Target, a lysozyme inhibitor LprI family protein from Photobacterium (the chain shown may be one domain of it): MTSTDHLTQTEMNQMASDSYNRSLSKMNEIYSQLMNKLDNDQTEAYGSAQSKWIEYIEAHARSVANMYKGGSIYPLIYYSELETLVFERTARLQSELDELENIGLP
Starting binder, a 90-residue minibinder: MKEELKEALEELKKALPEEEQEEMDEIMKGFEEIADDPDFDEEDYEEMEVLYSLIENAIENGDDPRVILYIAKKMLARLRLRKELRRLNR

A model of the two together, with the target as the first chain:
């Protein structure tokens, strides 16, 4: 061991939270671009779906992290699960945005 | 960092039951595959540093390696998705 400091659990928890927030911001950028291309009825439907999806991922991530309730690793598990779900949603939103922008591309 | 992470994962694997050792092998193959990606950025390396620190802390504290296996699986999934998002964004 070279006595180089490695990250503490507190530092890793904070980094996970920060990473999740950055990922959430990126998802929201793509979501906004998608909304700008929709009419009012479509915007309302997408808004409802996005809101319910956010509620779902928070509940799901909590259910996963609760297996480690009481442990200092709990926030890392919680934010890691949230971030994974956000990446999945981002890819889906990006694909839908591409379809709207690129109708007619091969 | 890749080499150090691989060595850390190998050490952690020894503490897992046989079925989960196979799962860890699959995860390590996934990391090896994605480590050849020339488009790796600072966020990708940050995730690998977190995983490395988490493994080292678990080994020092005698923590349950299954929680690390779970985190590694999720991290690999995110790295793959980040690669796909870069591809879609070209």
């Amino acid at each position: 061991m070279t006595s180089t400091d490695h990250l503490t659990q507190t530092e890793m928890n904070q980094m996970a939270s920060d990473s999740y927030n950055r990922s959430l911001s990126k998802m929201n950028e793509i979501y906004s671009q998608l909304m700008n291309k929709l009419d009012n009825d479509q915007t309302e439907a997408y808004g409802s779906a996005q809101s319910k999806w956010i509620e779902y991922i928070e509940a799901h991530a909590r259910s996963v992290a609760n297996m480690y309730k009481g442990g200092s690793i709990y926030p890392l598990i919680y934010y890691s699960e949230l971030e994974t779900l956000v990446f999945e949603r981002t890819a889906r939103l990006q694909s839908e945005l591409d379809e709207l922008e690129n109708i007619g591309l091969p | 960092m890749k080499e150090e992470l691989k060595e850390a994962l190998e050490e952690l694997k020894k503490a897992l039951p046989e079925e989960e050792q196979e799962e860890m092998d699959e995860i390590m193959k996934g990391f090896e595959e994605i480590a050849d990606d020339p488009d790796f950025d600072e966020e990708d390396y940050e995730e690998m540093e977190v995983l490395y620190s988490l493994i080292e802390n678990a080994i020092e504290n005698g923590d349950d390696p299954r929680v690390i296996l779970y985190i590694a699986k999720k991290m690999l999934a995110r790295l793959r998705l980040r690669k796909e998002l870069r591809r879609l964004n070209r």

The binder meets the target mainly through its third and fourth helices. The target's side of the site is mostly helical, with one loop contributing Asp5, His6 and Leu7. Three kinds of surface matter. The first is greasy: Met12 and Met15 on one stretch, Leu76 and Ile77 on another, and Phe87 further along. The second is basic, with Arg22 and Lys26. The third is acidic, with Glu81, Glu83 and Glu88.

In the starting design, helix 3 of the binder covers the loop, the methionines and Arg22. Its Glu43 and Glu46 both form salt bridges with Arg22, while Val50 and Leu54 supply nonpolar contact. Helix 4 runs past the acidic patch and Phe87, using Tyr70, Ile71, Lys74, Arg78, Leu81, Arg82 and Leu85. Everything below, structures and affinity changes alike, is computed; nothing here comes from a binding experiment.

Each mutant is made from the best design so far, called the parent. The starting design is the first parent.

## Mutant 1: positions 49, 50 and 75

Three edits arrive together: arginine in place of Glu49, isoleucine in place of Val50, and isoleucine in place of Met75. In the parent, Glu49 on helix 3 only grazes the target's Leu7. Val50, one residue on, sits against the target's Met12 and Met15. Met75, on helix 4, has no lasting contact with the target.

The combination is expected to enhance affinity, and all three edits carry forward into the new parent. Arg49 now lies against Leu7 and hydrogen-bonds to the backbone of the target's Thr4. Ile50 keeps both methionines, and Ile75 still touches nothing on the target. Elsewhere, the binder's Arg78 gains contact with Ser80. A longer side chain at 49 and a slightly larger nonpolar one at 50 probably both suit their surroundings, but the three edits are never separated, so none can take the credit.

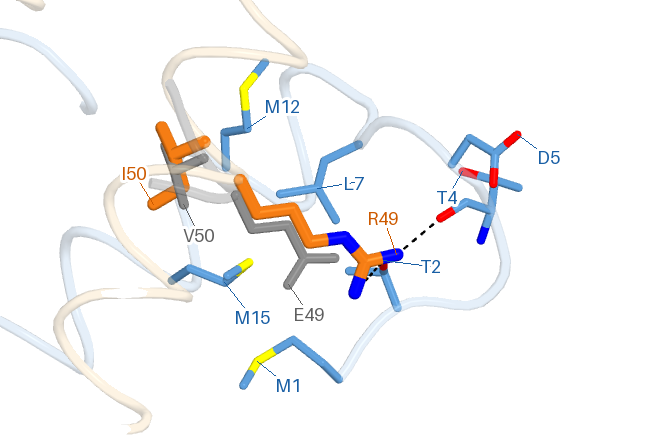
Close-up of isoleucine in place of Val50 and arginine in place of Glu49, near the target's Leu7, Met12 and Met15, with old side chains in gray, new ones in orange and target residues in blue. These views use one predicted model apiece and draw its polar contacts as dashes; only those that persist from model to model count as bonds in the text.

## Mutant 2: position 71

The edit is leucine in place of Ile71. This helix 4 residue rests on the target's Ile77, a nonpolar side chain meeting another.

Affinity is expected to be reduced, so the parent keeps Ile71. Leu71 still reaches Ile77, but the binder's neighboring Tyr70 loses its own contact with that residue. Leucine and isoleucine are equally greasy and the same size, differing only in where they branch, so the likely issue is shape rather than polarity.

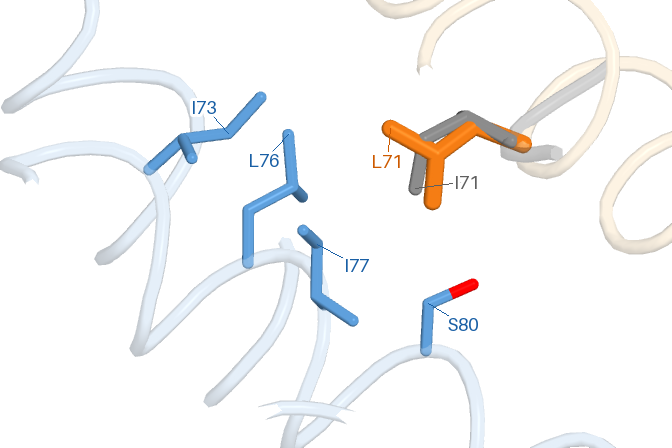
Close-up of leucine in place of Ile71, with the target's Ile73, Leu76, Ile77 and Ser80.

## Mutant 3: position 78

Here glutamate stands in place of Arg78, in the middle of helix 4. The arginine is among the busiest residues in the interface. It forms a salt bridge with the target's Glu83, hydrogen-bonds to Thr84 and to Ser80, including the backbone of Ser80, and lies along Phe87.

This edit is expected to reduce affinity by a large margin, and it is dropped. Glu78 still touches Glu83, Thr84 and Phe87 and keeps a hydrogen bond to Thr84, but the salt bridge is gone and two negative charges now sit close together. That reversal of charge beside an acidic residue is the probable cause. Further off, the binder's Glu43 also loses a salt bridge with Lys26, and Tyr70 loses Ile77.

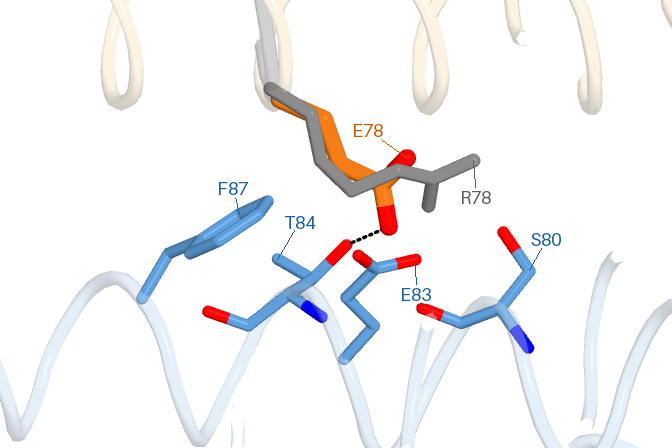
Close-up of glutamate in place of Arg78, with the target's Ser80, Glu83, Thr84 and Phe87.

## Mutant 4: position 89

This mutant has threonine in place of Asn89, near the end of helix 4. The asparagine makes only slight contact with the target's Gln94.

Essentially no change in affinity is expected, and the parent stays as it is. Thr89 does rest more firmly on Gln94. One small side chain has replaced another at the edge of the interface, and the extra contact is probably too modest to count.

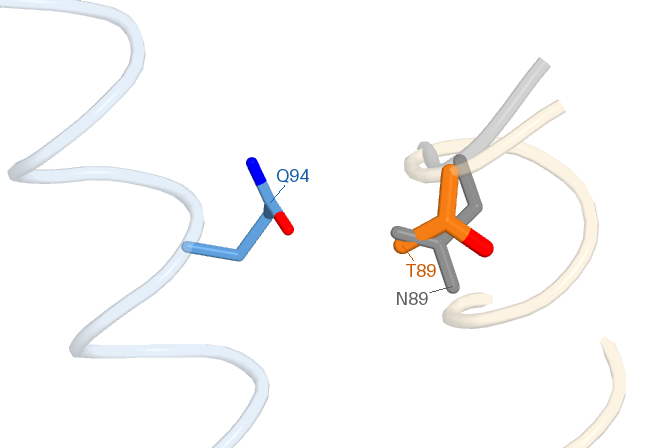
Close-up of threonine in place of Asn89, with the target's Gln94.

## Mutant 5: position 50

Position 50 on helix 3 returns, this time with tryptophan in place of Ile50. The isoleucine, carried in from the first mutant, sits against the target's Met12 and Met15.

The model expects this edit to reduce affinity severely, and Ile50 remains. Trp50 holds on to both methionines and even adds Leu76, so nonpolar contact at the position itself grows. The losses are nearby: Glu43 and Glu46 of the binder both give up their salt bridges with the target's Arg22, and Glu46 also leaves Met15. Tryptophan is much larger than isoleucine, and its bulk may well disturb the surrounding contacts.

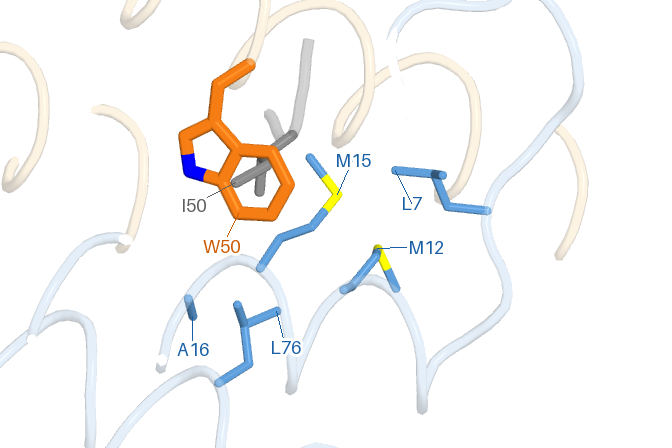
Close-up of tryptophan in place of Ile50, with the target's Leu7, Met12, Met15, Ala16 and Leu76.

## Mutant 6: position 74

The edit puts valine in place of Lys74. One turn before Arg78 on helix 4, this lysine forms a salt bridge with the target's Glu81 and lies against Thr84.

A large drop in affinity is expected, and the parent keeps its lysine. Val74 touches only Ser80. The binder's Leu85 picks up Phe87, while Leu88 lets go of Gln94. The simplest reading is that a neutral, shorter side chain cannot answer the negative charge of Glu81.

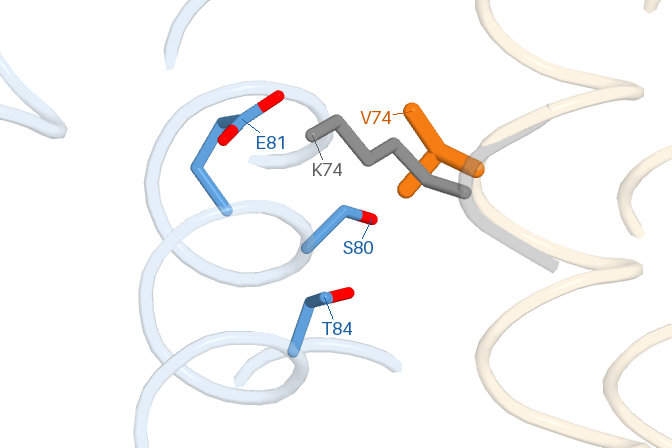
Close-up of valine in place of Lys74, with the target's Ser80, Glu81 and Thr84.

## Mutant 7: position 70

Glycine is placed here in place of Tyr70, on helix 4. The tyrosine spans a good deal of the target, lying against Val64 and Ile77 and hydrogen-bonding to Glu81.

Despite the size of the cut, this edit is expected to enhance affinity, and Gly70 joins the parent. The new residue has no lasting contact with the target. The binder's Leu85 gains Phe87, but Lys74 loses Thr84, Arg78 loses a hydrogen bond to Ser80, and Leu81 loses Glu88. On balance contacts are lost, so they do not explain the gain. The result calls for some caution, since glycine generally makes a helix more flexible.

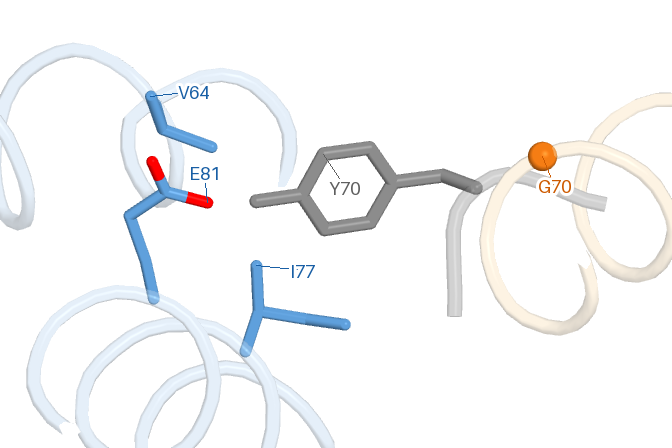
Close-up of glycine in place of Tyr70, with the target's Val64, Ile77 and Glu81.

## Mutant 8: position 81

The edit is alanine in place of Leu81. In the parent, this helix 4 leucine rests on the target's Phe87.

Affinity is expected to fall sharply, and Leu81 is retained. Ala81 still touches Phe87, and the binder's Arg78 recovers a hydrogen bond to Ser80, yet neither makes up the difference. Alanine offers far less nonpolar surface than leucine, which probably leaves the large aromatic ring of Phe87 poorly covered.

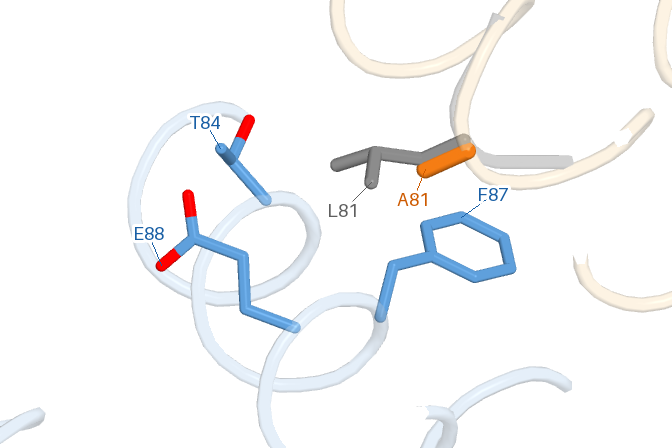
Close-up of alanine in place of Leu81, with the target's Thr84, Phe87 and Glu88.

## Mutant 9: positions 46, 54 and 56

Three helix 3 edits come as a set: lysine in place of Glu46, phenylalanine in place of Leu54, and glutamine in place of Glu56. Glu46 forms a salt bridge with the target's Arg22 and touches Met15. Leu54 sits against Met12 and Leu76. Glu56 lies beside His6.

Together they are expected to reduce affinity by a wide margin, and none is kept. Lys46 still reaches Met15 but now places a positive charge near Arg22. Phe54 keeps its two partners and adds Ile73, while Gln56 stays on His6. The binder's Ile50 loses Leu76. Like charges at position 46 are a plausible part of the problem, though the set cannot show how much each edit contributes.

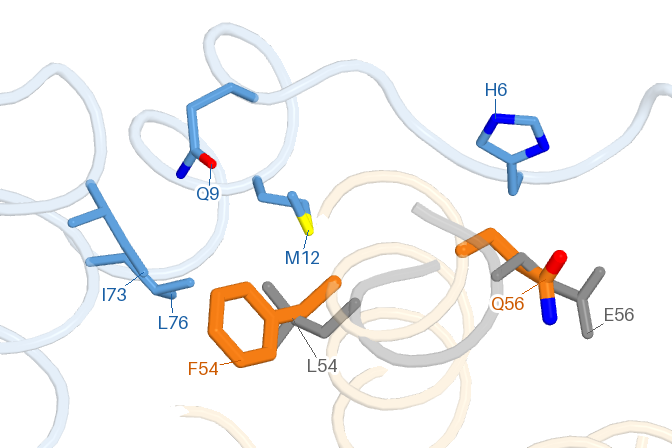
Close-up of phenylalanine in place of Leu54 and glutamine in place of Glu56, with the target's His6, Gln9, Met12, Ile73 and Leu76.

## Mutant 10: position 89

Position 89 comes up again, now with leucine in place of Asn89. In the current parent, the asparagine lightly brushes the target's Ile30 and Gln94.

This mutant is expected to enhance affinity, so Leu89 is carried forward. It settles against both Ile30 and Gln94. There is a price elsewhere, as the binder's Val67 loses Tyr68 and Arg78 loses its salt bridge with Glu83. A larger, greasier side chain beside Ile30 likely buries more nonpolar surface than asparagine can, or than threonine could earlier.

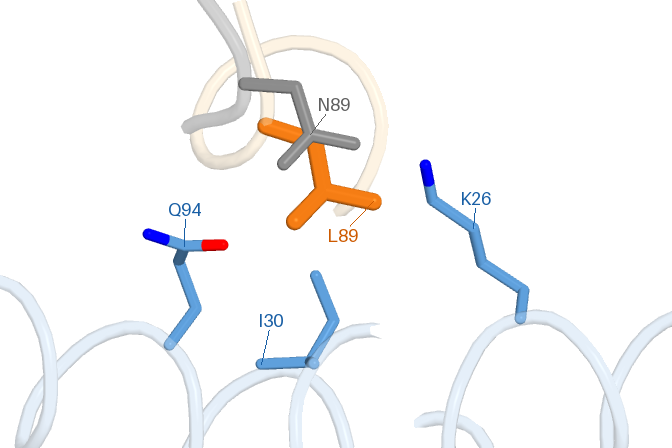
Close-up of leucine in place of Asn89, with the target's Lys26, Ile30 and Gln94.

## Mutant 11: position 78

Lysine now stands in place of Arg78. In this parent the arginine hydrogen-bonds to Thr84 and to the backbone of Ser80, and lies against Ser80, Thr84 and Phe87. It has no salt bridge with Glu83.

The edit is expected to enhance affinity, and Lys78 enters the parent. It forms a salt bridge with Glu83, hydrogen-bonds to Ser80, and touches Glu83, Thr84 and Phe87. The binder's Val67 regains Tyr68, though Lys74 loses its salt bridge with Glu81. Lysine keeps the positive charge this acidic patch appears to favor, and the restored pairing with Glu83 may account for the gain.

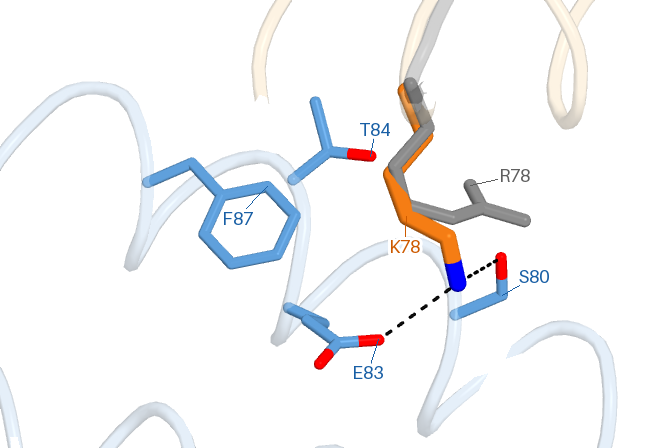
Close-up of lysine in place of Arg78, with the target's Ser80, Glu83, Thr84 and Phe87.

## Mutant 12: position 42

The edit is aspartate in place of Glu42. This helix 3 residue has no lasting contact with the target.

Affinity is expected to stay about the same, and the parent is unchanged. Asp42 makes no lasting contact either. The charge is the same and the side chain only slightly shorter, so a flat result is unsurprising.

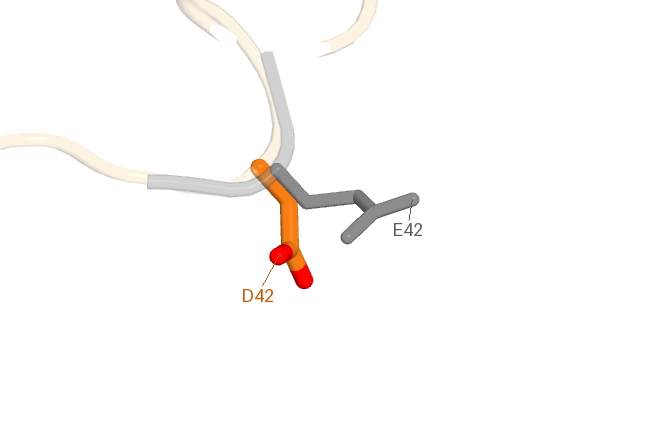
Close-up of aspartate in place of Glu42, with no target residue near enough to be drawn.

## Mutant 13: position 67

Methionine is placed here in place of Val67, near the start of the contact face of helix 4. The valine rests on the target's Tyr68.

The edit is expected to leave affinity roughly where it is, and Val67 stays. Met67 touches the same tyrosine. Both side chains are nonpolar, and the added length seems to bring nothing new within reach.

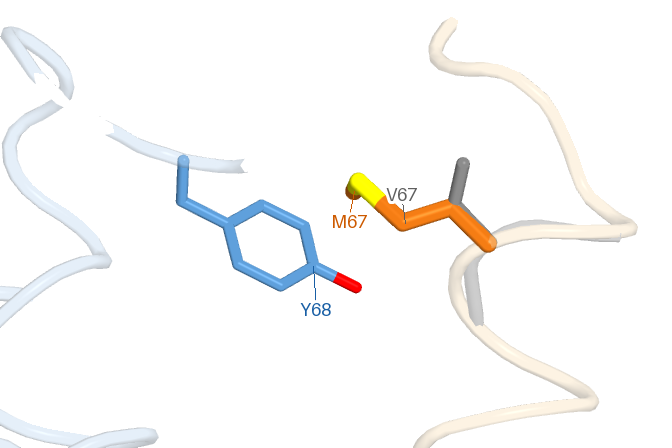
Close-up of methionine in place of Val67, with the target's Tyr68.

## Mutant 14: position 50

This mutant carries phenylalanine in place of Ile50. In the current parent, the isoleucine lies against the target's Met12, Met15 and Leu76.

The edit is expected to reduce affinity drastically, and it is rejected. The model does not settle on a dependable placement for this mutant, so no new contacts can be read from it. Like tryptophan before it, phenylalanine is a bulky aromatic, and size is again the likeliest objection.

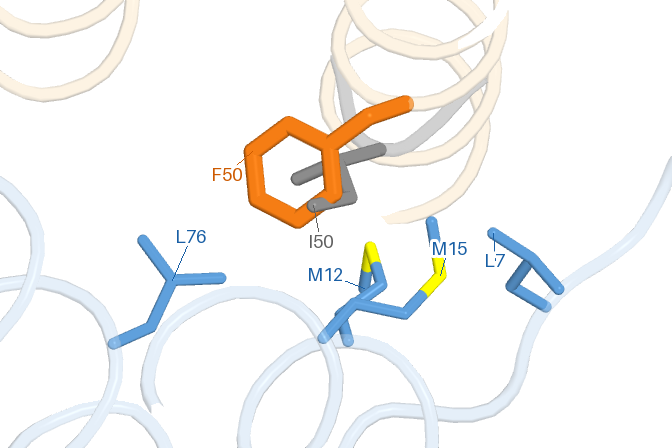
Close-up of phenylalanine in place of Ile50, with the target's Leu7, Met12, Met15 and Leu76.

## Mutant 15: position 78

Glutamate is placed in position 78 once more, now in place of Lys78. The lysine holds a salt bridge with the target's Glu83, a hydrogen bond to Ser80, and contact with Thr84 and Phe87.

Affinity is again expected to drop by a large amount, and the parent keeps Lys78. The predicted complex is too uncertain to yield reliable contacts. Putting a negative charge where the target is acidic remains the natural explanation, as it was when glutamate replaced arginine.

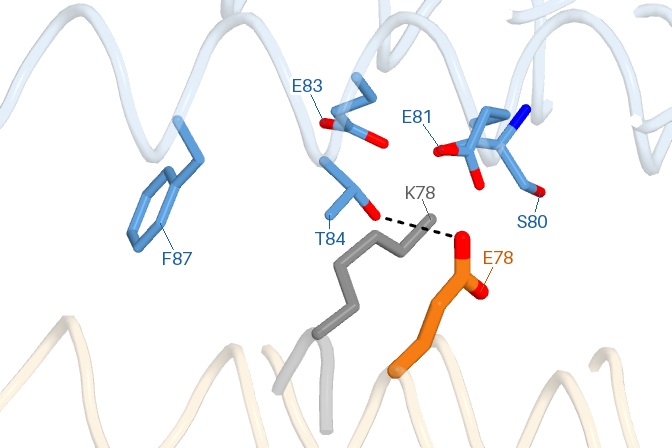
Close-up of glutamate in place of Lys78, with the target's Ser80, Glu81, Glu83, Thr84 and Phe87.

## Mutant 16: position 24

The edit is isoleucine in place of Met24. This residue is on helix 2, away from the interface, and has no lasting contact with the target.

No real change in affinity is expected, and Met24 stays. Ile24 does not touch the target either. One nonpolar residue replaces another away from the site, which fits the neutral result.

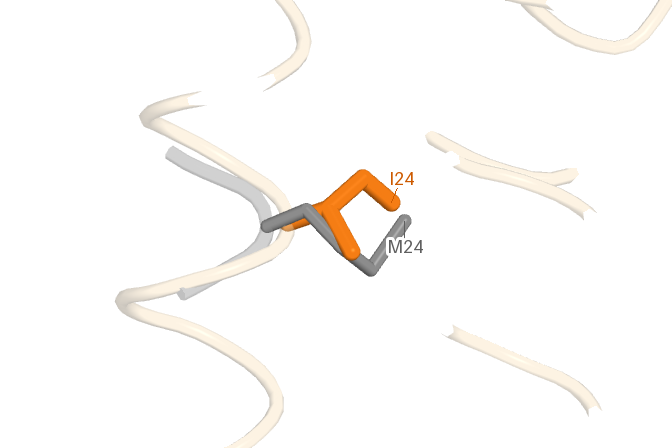
Close-up of isoleucine in place of Met24, with no target residue near enough to be drawn.

## The final design and what the target wants

The best design is the parent left by the eleventh mutant. It differs from the start by Arg49, Ile50, Gly70, Ile75, Lys78 and Leu89, and its affinity is predicted to be far better than the starting design's.

Final binder: MKEELKEALEELKKALPEEEQEEMDEIMKGFEEIADDPDFDEEDYEEMRILYSLIENAIENGDDPRVILGIAKKILAKLRLRKELRRLLR

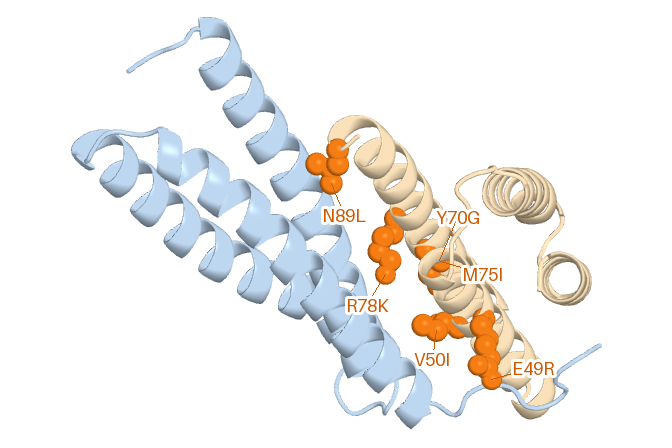
The whole final complex, with the target in pale blue, the binder in pale orange, and the side chains that differ from the start as orange spheres.

The predictions favor a binder that matches each part of this surface in kind. Position 78 gives the clearest lesson. Facing Glu83, Ser80, Thr84 and Phe87, it wants a positive charge: lysine is preferred to arginine, and glutamate fails against either parent. Lysine at 74 also looks worth keeping over valine, although its salt bridge with Glu81 is absent from the final model, so its role there is less certain.

Position 50, over Met12, Met15 and Leu76, favors a mid-sized aliphatic side chain. Isoleucine serves well, while phenylalanine and tryptophan are both expected to be very costly. The step from valine to isoleucine came with two other edits, so its own value is unknown. Position 81 needs leucine rather than alanine against Phe87, and position 71 prefers isoleucine to leucine against Ile77. At position 89, leucine is favored, whereas threonine gains nothing over asparagine.

On helix 3, Glu43 and Glu46 pair with the target's Arg22 in the final model. Keeping negative charge there is sensible, though the only edit at 46 was mixed with changes at 54 and 56. Arg49, which lies against Leu7, is likewise untested on its own.

Glycine at 70 is a useful warning that more contact does not always mean a better prediction. Positions 24 and 42, which do not touch the target, and 67, which tolerates valine or methionine, offer little leverage in the changes tried. The main things to avoid are negative charge beside Glu83, large aromatics at position 50, and trimming the leucine that covers Phe87.